Designing an antibody against an acidic, aromatic and proline-rich patch

How does an antibody hold a surface that offers negative charge, exposed aromatic rings and a run of prolines side by side? The charges call for partners of opposite sign, while the rings and prolines offer little but flat, greasy surface. The target is a DUF551 domain-containing protein from Escherichia, and the binder is an antibody Fv, a heavy and a light variable domain. Structures and binding effects here are all computed, and however plausible they look, none has been measured.

Target sequence: MLQSQGNCIKDGWISCSERMPNDKQYVWCWGKSYGWTECDTFEGYYDWSRNKWWAVTDDGEEPASKVTHWMPLPEPPQEVK

Starting design, heavy then light chain: VH: QVQLVQSGAEVKKPGSSVKVSCKASGGTLKTRAISWVRQAPGQGLEWMGWIIIIFDKTNYAQKFQGRVIITADESSNTAYMELNSLKSEDTAVYYCAKLVGMSLGSSSYSKRKQSDIWGQGTMVTVSS VL: DIVLTQTPLSLPVSLGDQASISCRSSQSVLDSNGDNNLHWYLQKPGQSPKLLIYKASNRASGVPDRFSGSGSGTDFTLKISRVEAEDLGVYFCSQTDKYWRVTFGAGTKLELK

Structure prediction before any mutation:
């Protein structure tokens, strides 16, 4: 959890208990990917047909065991031209 | 496992253009930077640019700015690289690749191992 | 653009030798997260490049322990503790900058004496 004592909405995180993303919408997640013992950030999506979170990895997808918060994907870095 | 599959070899005349495709199969790379890298025979690697399909954003190496156009079709999970005004020195194998070091993630101890994915390469021969 | 200078350009070896390849960058490759965004690839004849080491010192999956990477900032080294026949080929360093722009070193050909 990015924050254990306060409201996470301030940082742009959306609690899954308040609102879930759209079906298969790619989002930035706070939670646990497959086999993780601690929470951290990762890219993922929720599959409403299977009621499961999935993490998007460098070589594919894997189940996520826990997602508590999400936000829209941040944009890539851009240089001023 | 995600794979990148490229279109077939091409023979082109100087002054023409080439458009090479790169389709992701076995998963999606819509949220990843898909780079184009070329290698002339017996030479090193040159990064040409990347596209991130979901954001429709590109970045081009200065050497290729103005001659290369990288596009994508989100529905087919395919990226394209078009190189214009071809010269004989553009003869090379053109790779599409998901490279490392382009992560939105953060901290080291919970971070996944990184991996790259390379297409099989597309030979483009420019000759008169 | 960040220029990567590899030395040597050709490295003749006997099997079982230790090999050492240098990569120097024109600017620091250390990012705001504390990571050195310098990577090492091996390209065998007729194949696509394959990642060996990412972020200076992390071995990619399936890469044997005889490969190690070290360095920080601008000076980086790839070492092979005991060269095997399958290690022959061209080694490239690469970097990814803060805008995700990429450059490669010119390559080092590891070949038999």
């Amino acid at each position: 959890m990015l924050q254990s004592q306060g409201n996470c909405i301030k940082d742009g995180w959306i609690s899954c208990s308040e609102r879930m993303p759209n079906d298969k919408q790619y989002v930035w997640c706070w939670g646990k990917s497959y086999g993780w013992t601690e929470c951290d950030t990762f890219e993922g999506y929720y599959d409403w047909s299977r009621n499961k979170w999935w993490a998007v990895t460098d070589d594919g997808e894997e189940p996520a065991s826990k997602v508590t918060h999400w936000m829209p994907l941040p944009e890539p870095p851009q240089e001023v031209k | 496992q995600v794979q990148l599959v490229q279109s077939g070899a091409e023979v082109k005349k100087p002054g023409s253009s080439v458009k090479v495709s790169c389709k992701a199969s076995g998963g999606t790379l819509k949220t990843r930077a898909i780079s184009w890298v070329r290698q002339a025979p017996g030479q090193g690697l040159e990064w040409m640019g990347w596209i991130i399909i979901i954001f429709d954003k590109t970045n081009y190496a200065q050497k290729f700015q103005g001659r290369v156009i990288i596009t994508a079709d989100e529905s087919s999970n395919t990226a394209y690289m078009e190189l214009n005004s071809l010269k004989s020195e553009d003869t090379a194998v053109y790779y599409c690749a998901k490279l490392v070091g382009m992560s939105l993630g953060s901290s080291s101890y919970s971070k996944r191992k990184q991996s790259d994915i390379w297409g099989q390469g597309t030979m483009v021969t420019v000759s008169s | 653009d960040i220029v990567l200078t590899q030395t040597p350009l050709s490295l003749p070896v006997s099997l079982g030798d230790q090999a050492s390849i240098s990569c120097r960058s024109s600017q620091s490759v250390l990012d705001s997260n504390g990571d050195n965004n310098l990577h090492w690839y091996l390209q065998k004849p007729g194949q696509s490049p394959k990642l060996l080491i990412y972020k200076a010192s992390n071995r990619a999956s399936g890469v044997p322990d005889r490969f190690s990477g070290s360095g920080s900032g601008t000076d980086f080294t790839l070492k092979i503790s005991r060269v095997e026949a399958e290690d022959l080929g061209v080694y490239f360093c690469s970097q990814t900058d803060k805008y995700w722009r990429v450059t490669f070193g010119a390559g080092t050909k590891l070949e038999l004496k």

Residues are numbered sequentially along each chain as shown. The starting design is the first template; a replacement joins the template only if the resulting design is predicted to be better.

What happens with leucine in place of heavy Arg32, in the first heavy-chain loop (CDR-H1)? The design is far less likely to bind, by the model. In the template, Arg32 forms salt bridges with the target's Glu43 and Asp58. Leu32 has no reliably predicted position, so its contacts can't be read. Leucine carries no charge, which probably leaves the two acids without their partner. The template stays as it was.

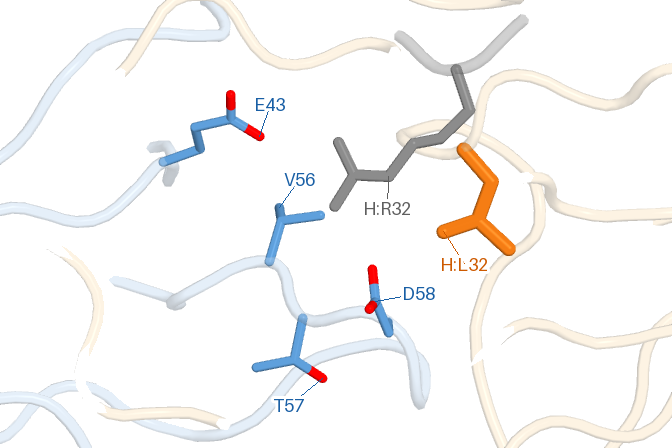
Leucine in place of heavy Arg32, near target Glu43, Val56, Thr57 and Asp58; the old side chain is gray, the new one orange and the target's residues blue. Only one of the repeated predictions is pictured each time, with dashes for its possible hydrogen bonds; the text follows the consensus of the predictions, so the two can differ.

What if two asparagines go in together, one in place of heavy Thr28 in CDR-H1 and one in place of light Tyr99 in the third light-chain loop (CDR-L3)? By the score, this design is far inferior to the template, which is kept. Thr28 rests against the target's Tyr26, and light Tyr99 lies against the target's Gln78 and Glu79. Neither asparagine is placed with confidence. Losing the light chain's aromatic surface may matter, but the pair can't be separated here.

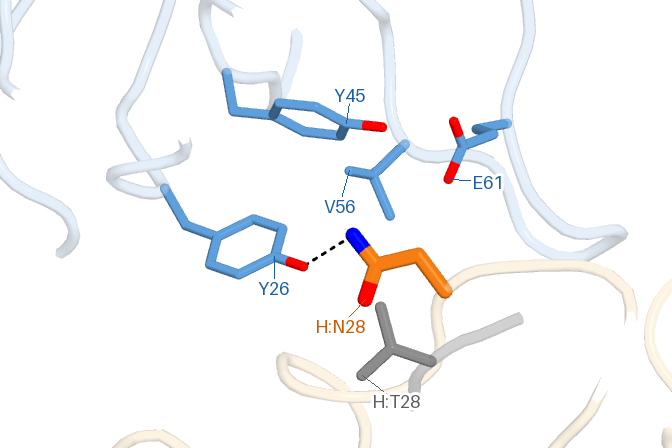
Asparagine in place of heavy Thr28, with target Tyr26, Tyr45, Val56 and Glu61.

Can a polar but neutral side chain serve at heavy position 32, with asparagine in place of Arg32? This design is predicted to bind more weakly than the template, so arginine remains. The salt bridges to the target's Glu43 and Asp58 are again what is at stake, and the model gives no dependable position for Asn32. Polarity without positive charge is probably not enough beside two acids.

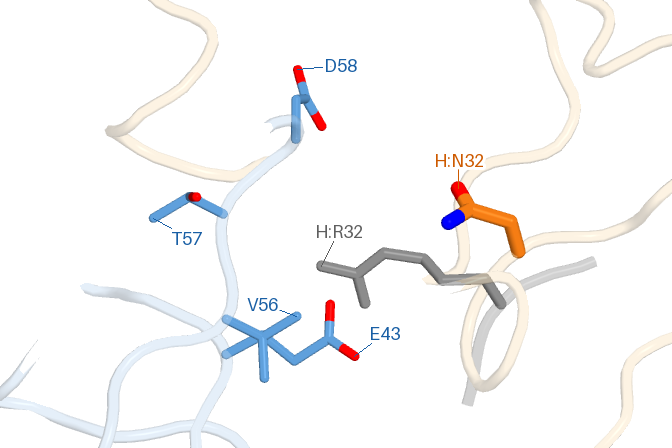
Asparagine in place of heavy Arg32, near target Glu43, Val56, Thr57 and Asp58.

How does the template respond to tyrosine in place of heavy Thr31 in CDR-H1, combined with phenylalanine in place of light Trp100 in CDR-L3? It is a better predicted binder than the new design, and both replacements are dropped. Thr31 touches the target's Tyr26, Glu43 and Leu73 and hydrogen-bonds to Glu43. Tyr31 instead reaches Tyr26, Tyr45 and Val56, with a hydrogen bond to the backbone of Lys24. Light Phe100 keeps Pro76 but loses Pro77. Nearby, heavy Arg32 gives up both salt bridges, and that lost charge pairing is a likely part of the cost, though the two replacements can't be told apart.

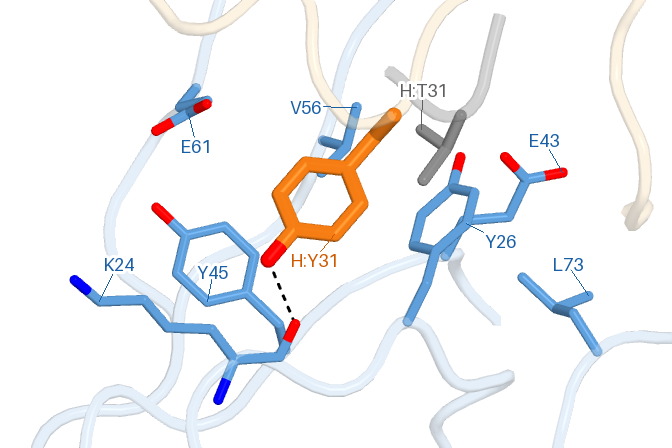
Tyrosine in place of heavy Thr31, with target Lys24, Tyr26, Glu43, Tyr45, Val56, Glu61 and Leu73.

What does phenylalanine do in place of heavy Leu104, in the long third heavy-chain loop (CDR-H3)? The design outperforms the template in silico, and Phe104 is carried forward. Leu104 touches only the target's Pro74. Phe104 covers Pro74, Glu75 and Pro77. The larger, flat aromatic ring probably suits this proline-rich stretch better than leucine's smaller side chain.

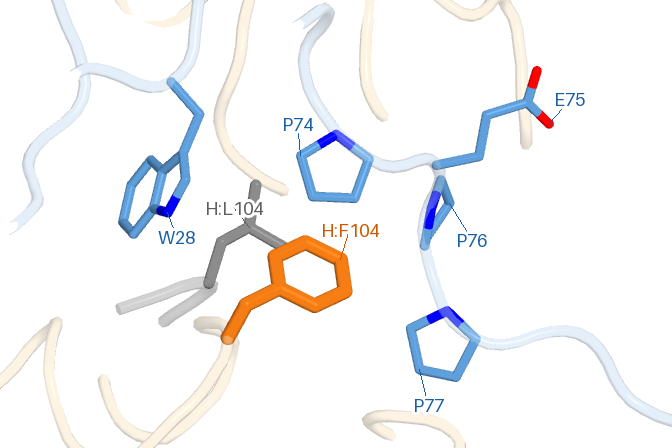
Phenylalanine in place of heavy Leu104, near target Trp28, Pro74, Glu75, Pro76 and Pro77.

And leucine in place of heavy Phe55, in the second heavy-chain loop (CDR-H2)? This one is a poorer predicted binder, and Phe55 stays. The phenylalanine spans the target's Leu73, Pro74, Glu75 and Pro76, whereas Leu55 keeps only Pro76. A smaller side chain without a ring likely covers too little of this strip.

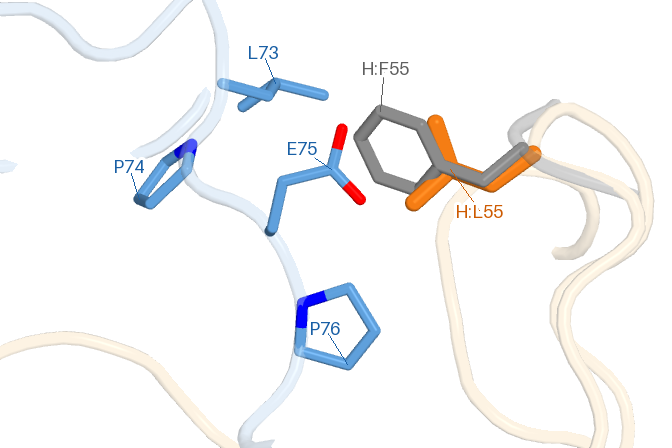
Leucine in place of heavy Phe55, with target Leu73, Pro74, Glu75 and Pro76.

Next, two replacements in CDR-H3: what follows from tyrosine in place of heavy Lys111 and histidine in place of heavy Ile117? The design is predicted to bind more tightly than the template, and both are carried forward. Lys111 already lies against the target's Trp36; Tyr111 does too, and adds a hydrogen bond to Thr37. Ile117 only grazes the target's Asp58, while His117 hydrogen-bonds to the backbone of Asp58 and to Asp59. Heavy Arg112 loses its contact with Thr57. The added polar contacts may account for the gain, but the pair shares the credit.

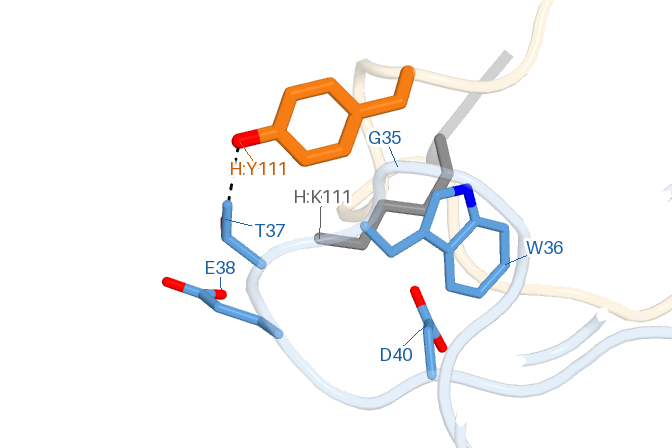
Tyrosine in place of heavy Lys111, with target Gly35, Trp36, Thr37, Glu38 and Asp40.

Does the new template tolerate glutamate in place of heavy Tyr111, together with tyrosine in place of light Trp100? By the model, the resulting design is far less likely to bind, and neither replacement is kept. Glu111 only brushes the target's Trp36 and loses the hydrogen bond to Thr37. Light Tyr100 keeps Pro77 but not Pro76. Heavy Phe104 also loses Pro74, and heavy Tyr109 loses Asp40. Exchanging an aromatic ring for a negative charge beside Trp36 is a plausible cause, though the light-chain change may contribute.

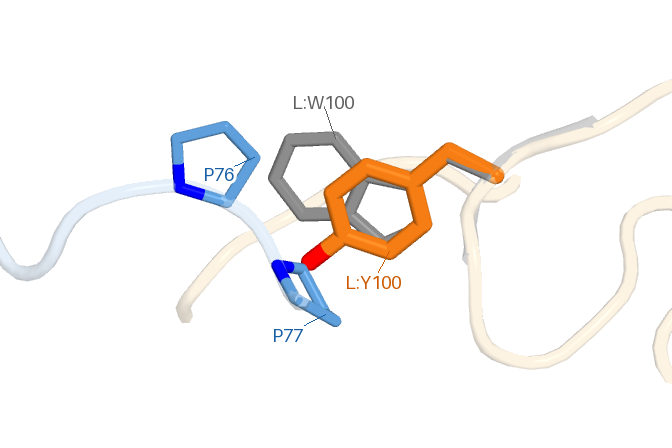
Tyrosine in place of light Trp100, with target Pro76 and Pro77.

Could a large aromatic ring work at heavy position 32, with tryptophan in place of Arg32? The design scores as far inferior, so the arginine is retained. In the current template Arg32 pairs with the target's Glu43 and Asp58 and also hydrogen-bonds to the backbone of Val56. The predicted position of Trp32 is too uncertain to interpret. Its size brings no positive charge, which is probably what the acids need.

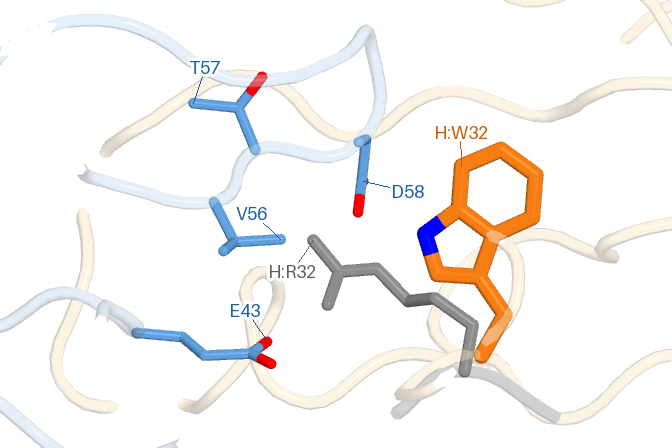
Tryptophan in place of heavy Arg32, near target Glu43, Val56, Thr57 and Asp58.

What if CDR-H3 takes leucine in place of heavy Ser108 and isoleucine in place of heavy His117? This design underperforms the template in silico, and both replacements are set aside. Ser108 has no steady contact with the target, and Leu108 merely skims Asp40. Ile117 loses the hydrogen bonds to Asp58 and Asp59, leaving a marginal contact with Asp58. Heavy Val2 and Tyr111 lose their contacts with Asp59 and Trp36, although heavy Lys113 gains a salt bridge with Glu62. Isoleucine's inability to hydrogen-bond through its side chain may explain the drop, but Leu108 came with it.

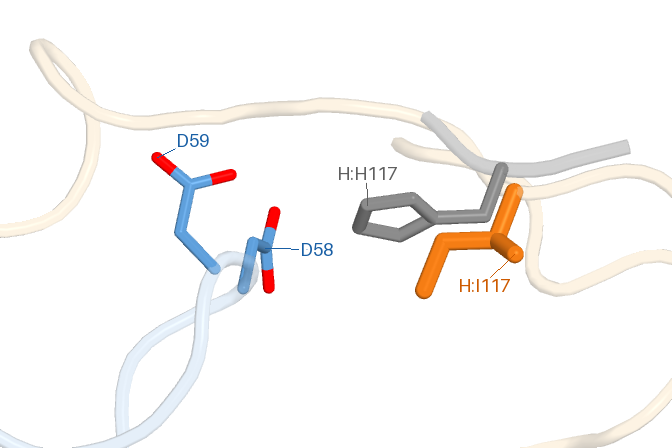
Isoleucine in place of heavy His117, with target Asp58 and Asp59.

Does proline in place of heavy Gln114, also in CDR-H3, make a difference? Hardly any: the design is predicted to bind about as well as the template, which is kept. Both Gln114 and Pro114 make only slight contact with the target's Asp58, while heavy Arg112 gains a contact with Thr57. A residue so lightly engaged probably has little to lose.

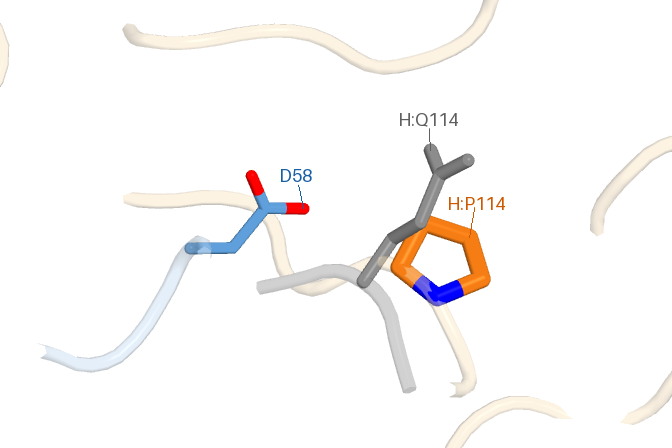
Proline in place of heavy Gln114, near target Asp58.

What comes of leucine in place of heavy Ser108 with lysine in place of heavy Tyr109? The score barely distinguishes this design from the template, so nothing is carried forward. Position 108 has no steady target contact either way. Tyr109 rests on the target's Asp40, which Lys109 only just reaches. Lysine's charge is opposite to aspartate's, yet no salt bridge is predicted, which may be why it brings no visible benefit.

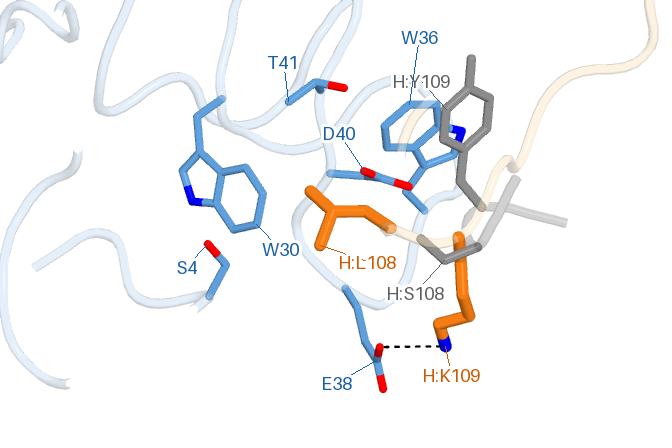
Lysine in place of heavy Tyr109 and leucine in place of heavy Ser108, near target Ser4, Trp30, Trp36, Glu38, Asp40 and Thr41.

How does a larger ring fare in CDR-H2, with tryptophan in place of heavy Phe55 and asparagine in place of light Tyr99? The design is predicted to bind far more weakly than the template, and neither replacement is adopted. Trp55 touches the same target residues as Phe55: Leu73, Pro74, Glu75 and Pro76. Light Tyr99 touches Pro77, Gln78 and Glu79; Asn99 touches only Glu79, with a hydrogen bond. Light Arg101 loses its salt bridge with Glu79, and heavy Tyr109 loses Asp40. The contacts point more to the light chain than to Trp55, but can't settle the matter.

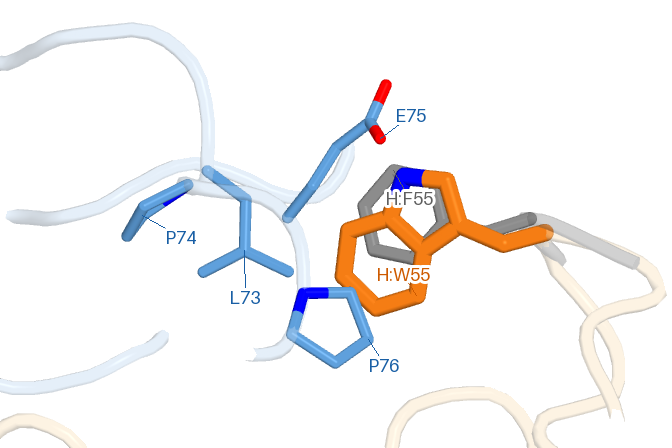
Tryptophan in place of heavy Phe55, with target Leu73, Pro74, Glu75 and Pro76.

What about phenylalanine in place of heavy Tyr111, alongside methionine in place of heavy Arg112? The design is on a par with the template by the model, and the template stands. Phe111 still lies against the target's Trp36 and adds Glu38, but the hydrogen bond to Thr37 is gone. Met112 keeps Trp36 and adds Phe42 and Thr57. Keeping an aromatic ring against Trp36 may matter more than that hydrogen bond, unless Met112 makes up the difference.

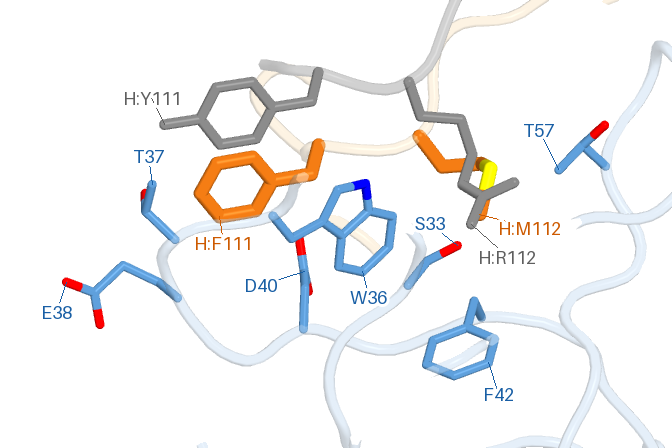
Methionine in place of heavy Arg112 and phenylalanine in place of heavy Tyr111, with target Ser33, Trp36, Thr37, Glu38, Asp40, Phe42 and Thr57.

Is asparagine a workable stand-in for heavy Thr31? By the score, it makes the design far inferior, and Thr31 remains. Asn31 still touches the target's Tyr26 and hydrogen-bonds to Glu43, but no longer lies against Glu43 or Leu73. Elsewhere, heavy Tyr111 loses Trp36 and light Tyr99 loses Pro77, while heavy Ile54 gains Tyr26, the backbone of heavy Ser108 hydrogen-bonds to Asp40, and heavy Tyr109 hydrogen-bonds to the backbone of Thr37. Asparagine lacks threonine's methyl group, which may suit Leu73 less well, yet the contacts don't fully explain so large a fall.

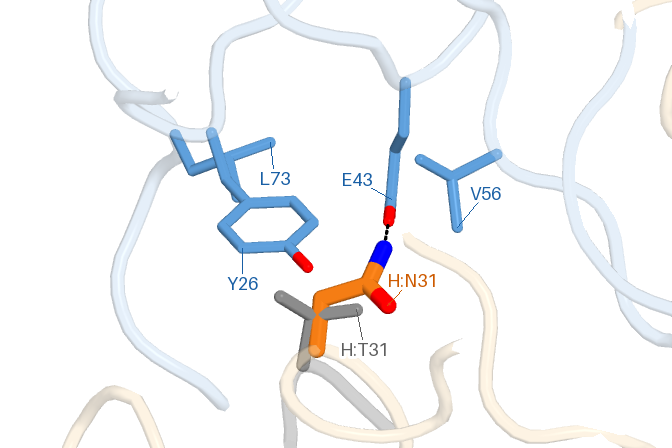
Asparagine in place of heavy Thr31, near target Tyr26, Glu43, Val56 and Leu73.

Finally, does heavy position 112 need its charge, or will glutamine do in place of Arg112? The two designs are predicted to bind about equally well, and the template is unchanged. Both side chains rest on the target's Trp36. Heavy Thr28 gains a hydrogen bond to Glu61 and heavy Tyr111 gains Glu38, while heavy Tyr109 loses Asp40. Since no salt bridge from Arg112 is predicted in this template, its charge probably counts for little.

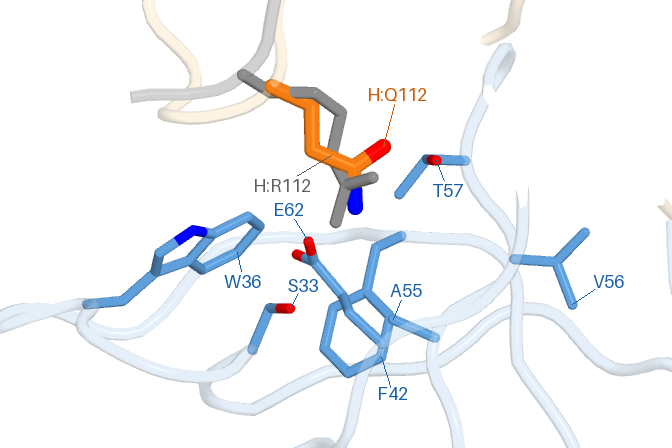
Glutamine in place of heavy Arg112, with target Ser33, Trp36, Phe42, Ala55, Val56, Thr57 and Glu62.

The best design overall is therefore the template with heavy Phe104, Tyr111 and His117. It is far more likely to bind than the starting design, by the model, although its predicted interface is only moderately confident.

Final design, heavy then light chain: VH: QVQLVQSGAEVKKPGSSVKVSCKASGGTLKTRAISWVRQAPGQGLEWMGWIIIIFDKTNYAQKFQGRVIITADESSNTAYMELNSLKSEDTAVYYCAKLVGMSFGSSSYSYRKQSDHWGQGTMVTVSS VL: DIVLTQTPLSLPVSLGDQASISCRSSQSVLDSNGDNNLHWYLQKPGQSPKLLIYKASNRASGVPDRFSGSGSGTDFTLKISRVEAEDLGVYFCSQTDKYWRVTFGAGTKLELK

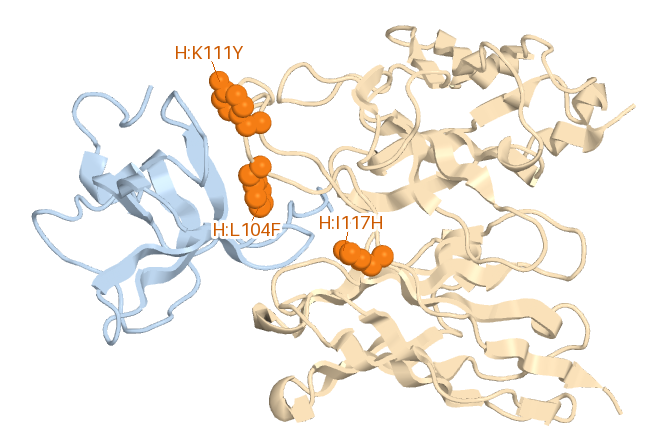
The whole final complex, with the target pale blue, the binder pale orange, and the side chains that differ from the start shown as orange spheres.

What does this target want from a binder? Above all, the predictions favor arginine at heavy position 32, facing the target's Glu43 and Asp58: leucine, asparagine and tryptophan all score worse there. They also favor the small threonine at heavy position 31; asparagine is much poorer on its own, and tyrosine was poorer in company with a light-chain change.

Along the target's stretch from Leu73 to Pro77, broad aromatic side chains do best. Phenylalanine beats leucine at heavy positions 55 and 104. Tryptophan at 55 remains an open question, because it was tried only with a light-chain change. Light Tyr99 and Trp100 look worth keeping, since every design that altered either one scored worse, but each of those designs carried a second replacement.

Against the target's Trp36, an aromatic residue at heavy position 111 seems a sound choice and glutamate a risky one. Histidine at heavy position 117, hydrogen-bonding at Asp58 and Asp59, looks preferable to isoleucine, though both comparisons involved another change. Heavy positions 112 and 114 appear forgiving, as do 108 and 109 in the one pair that changed both, so they offer room for adjustment more than an obvious route to tighter predicted binding. The main things to avoid are removing the positive charge at heavy position 32 and trimming the aromatic surface that covers the prolines.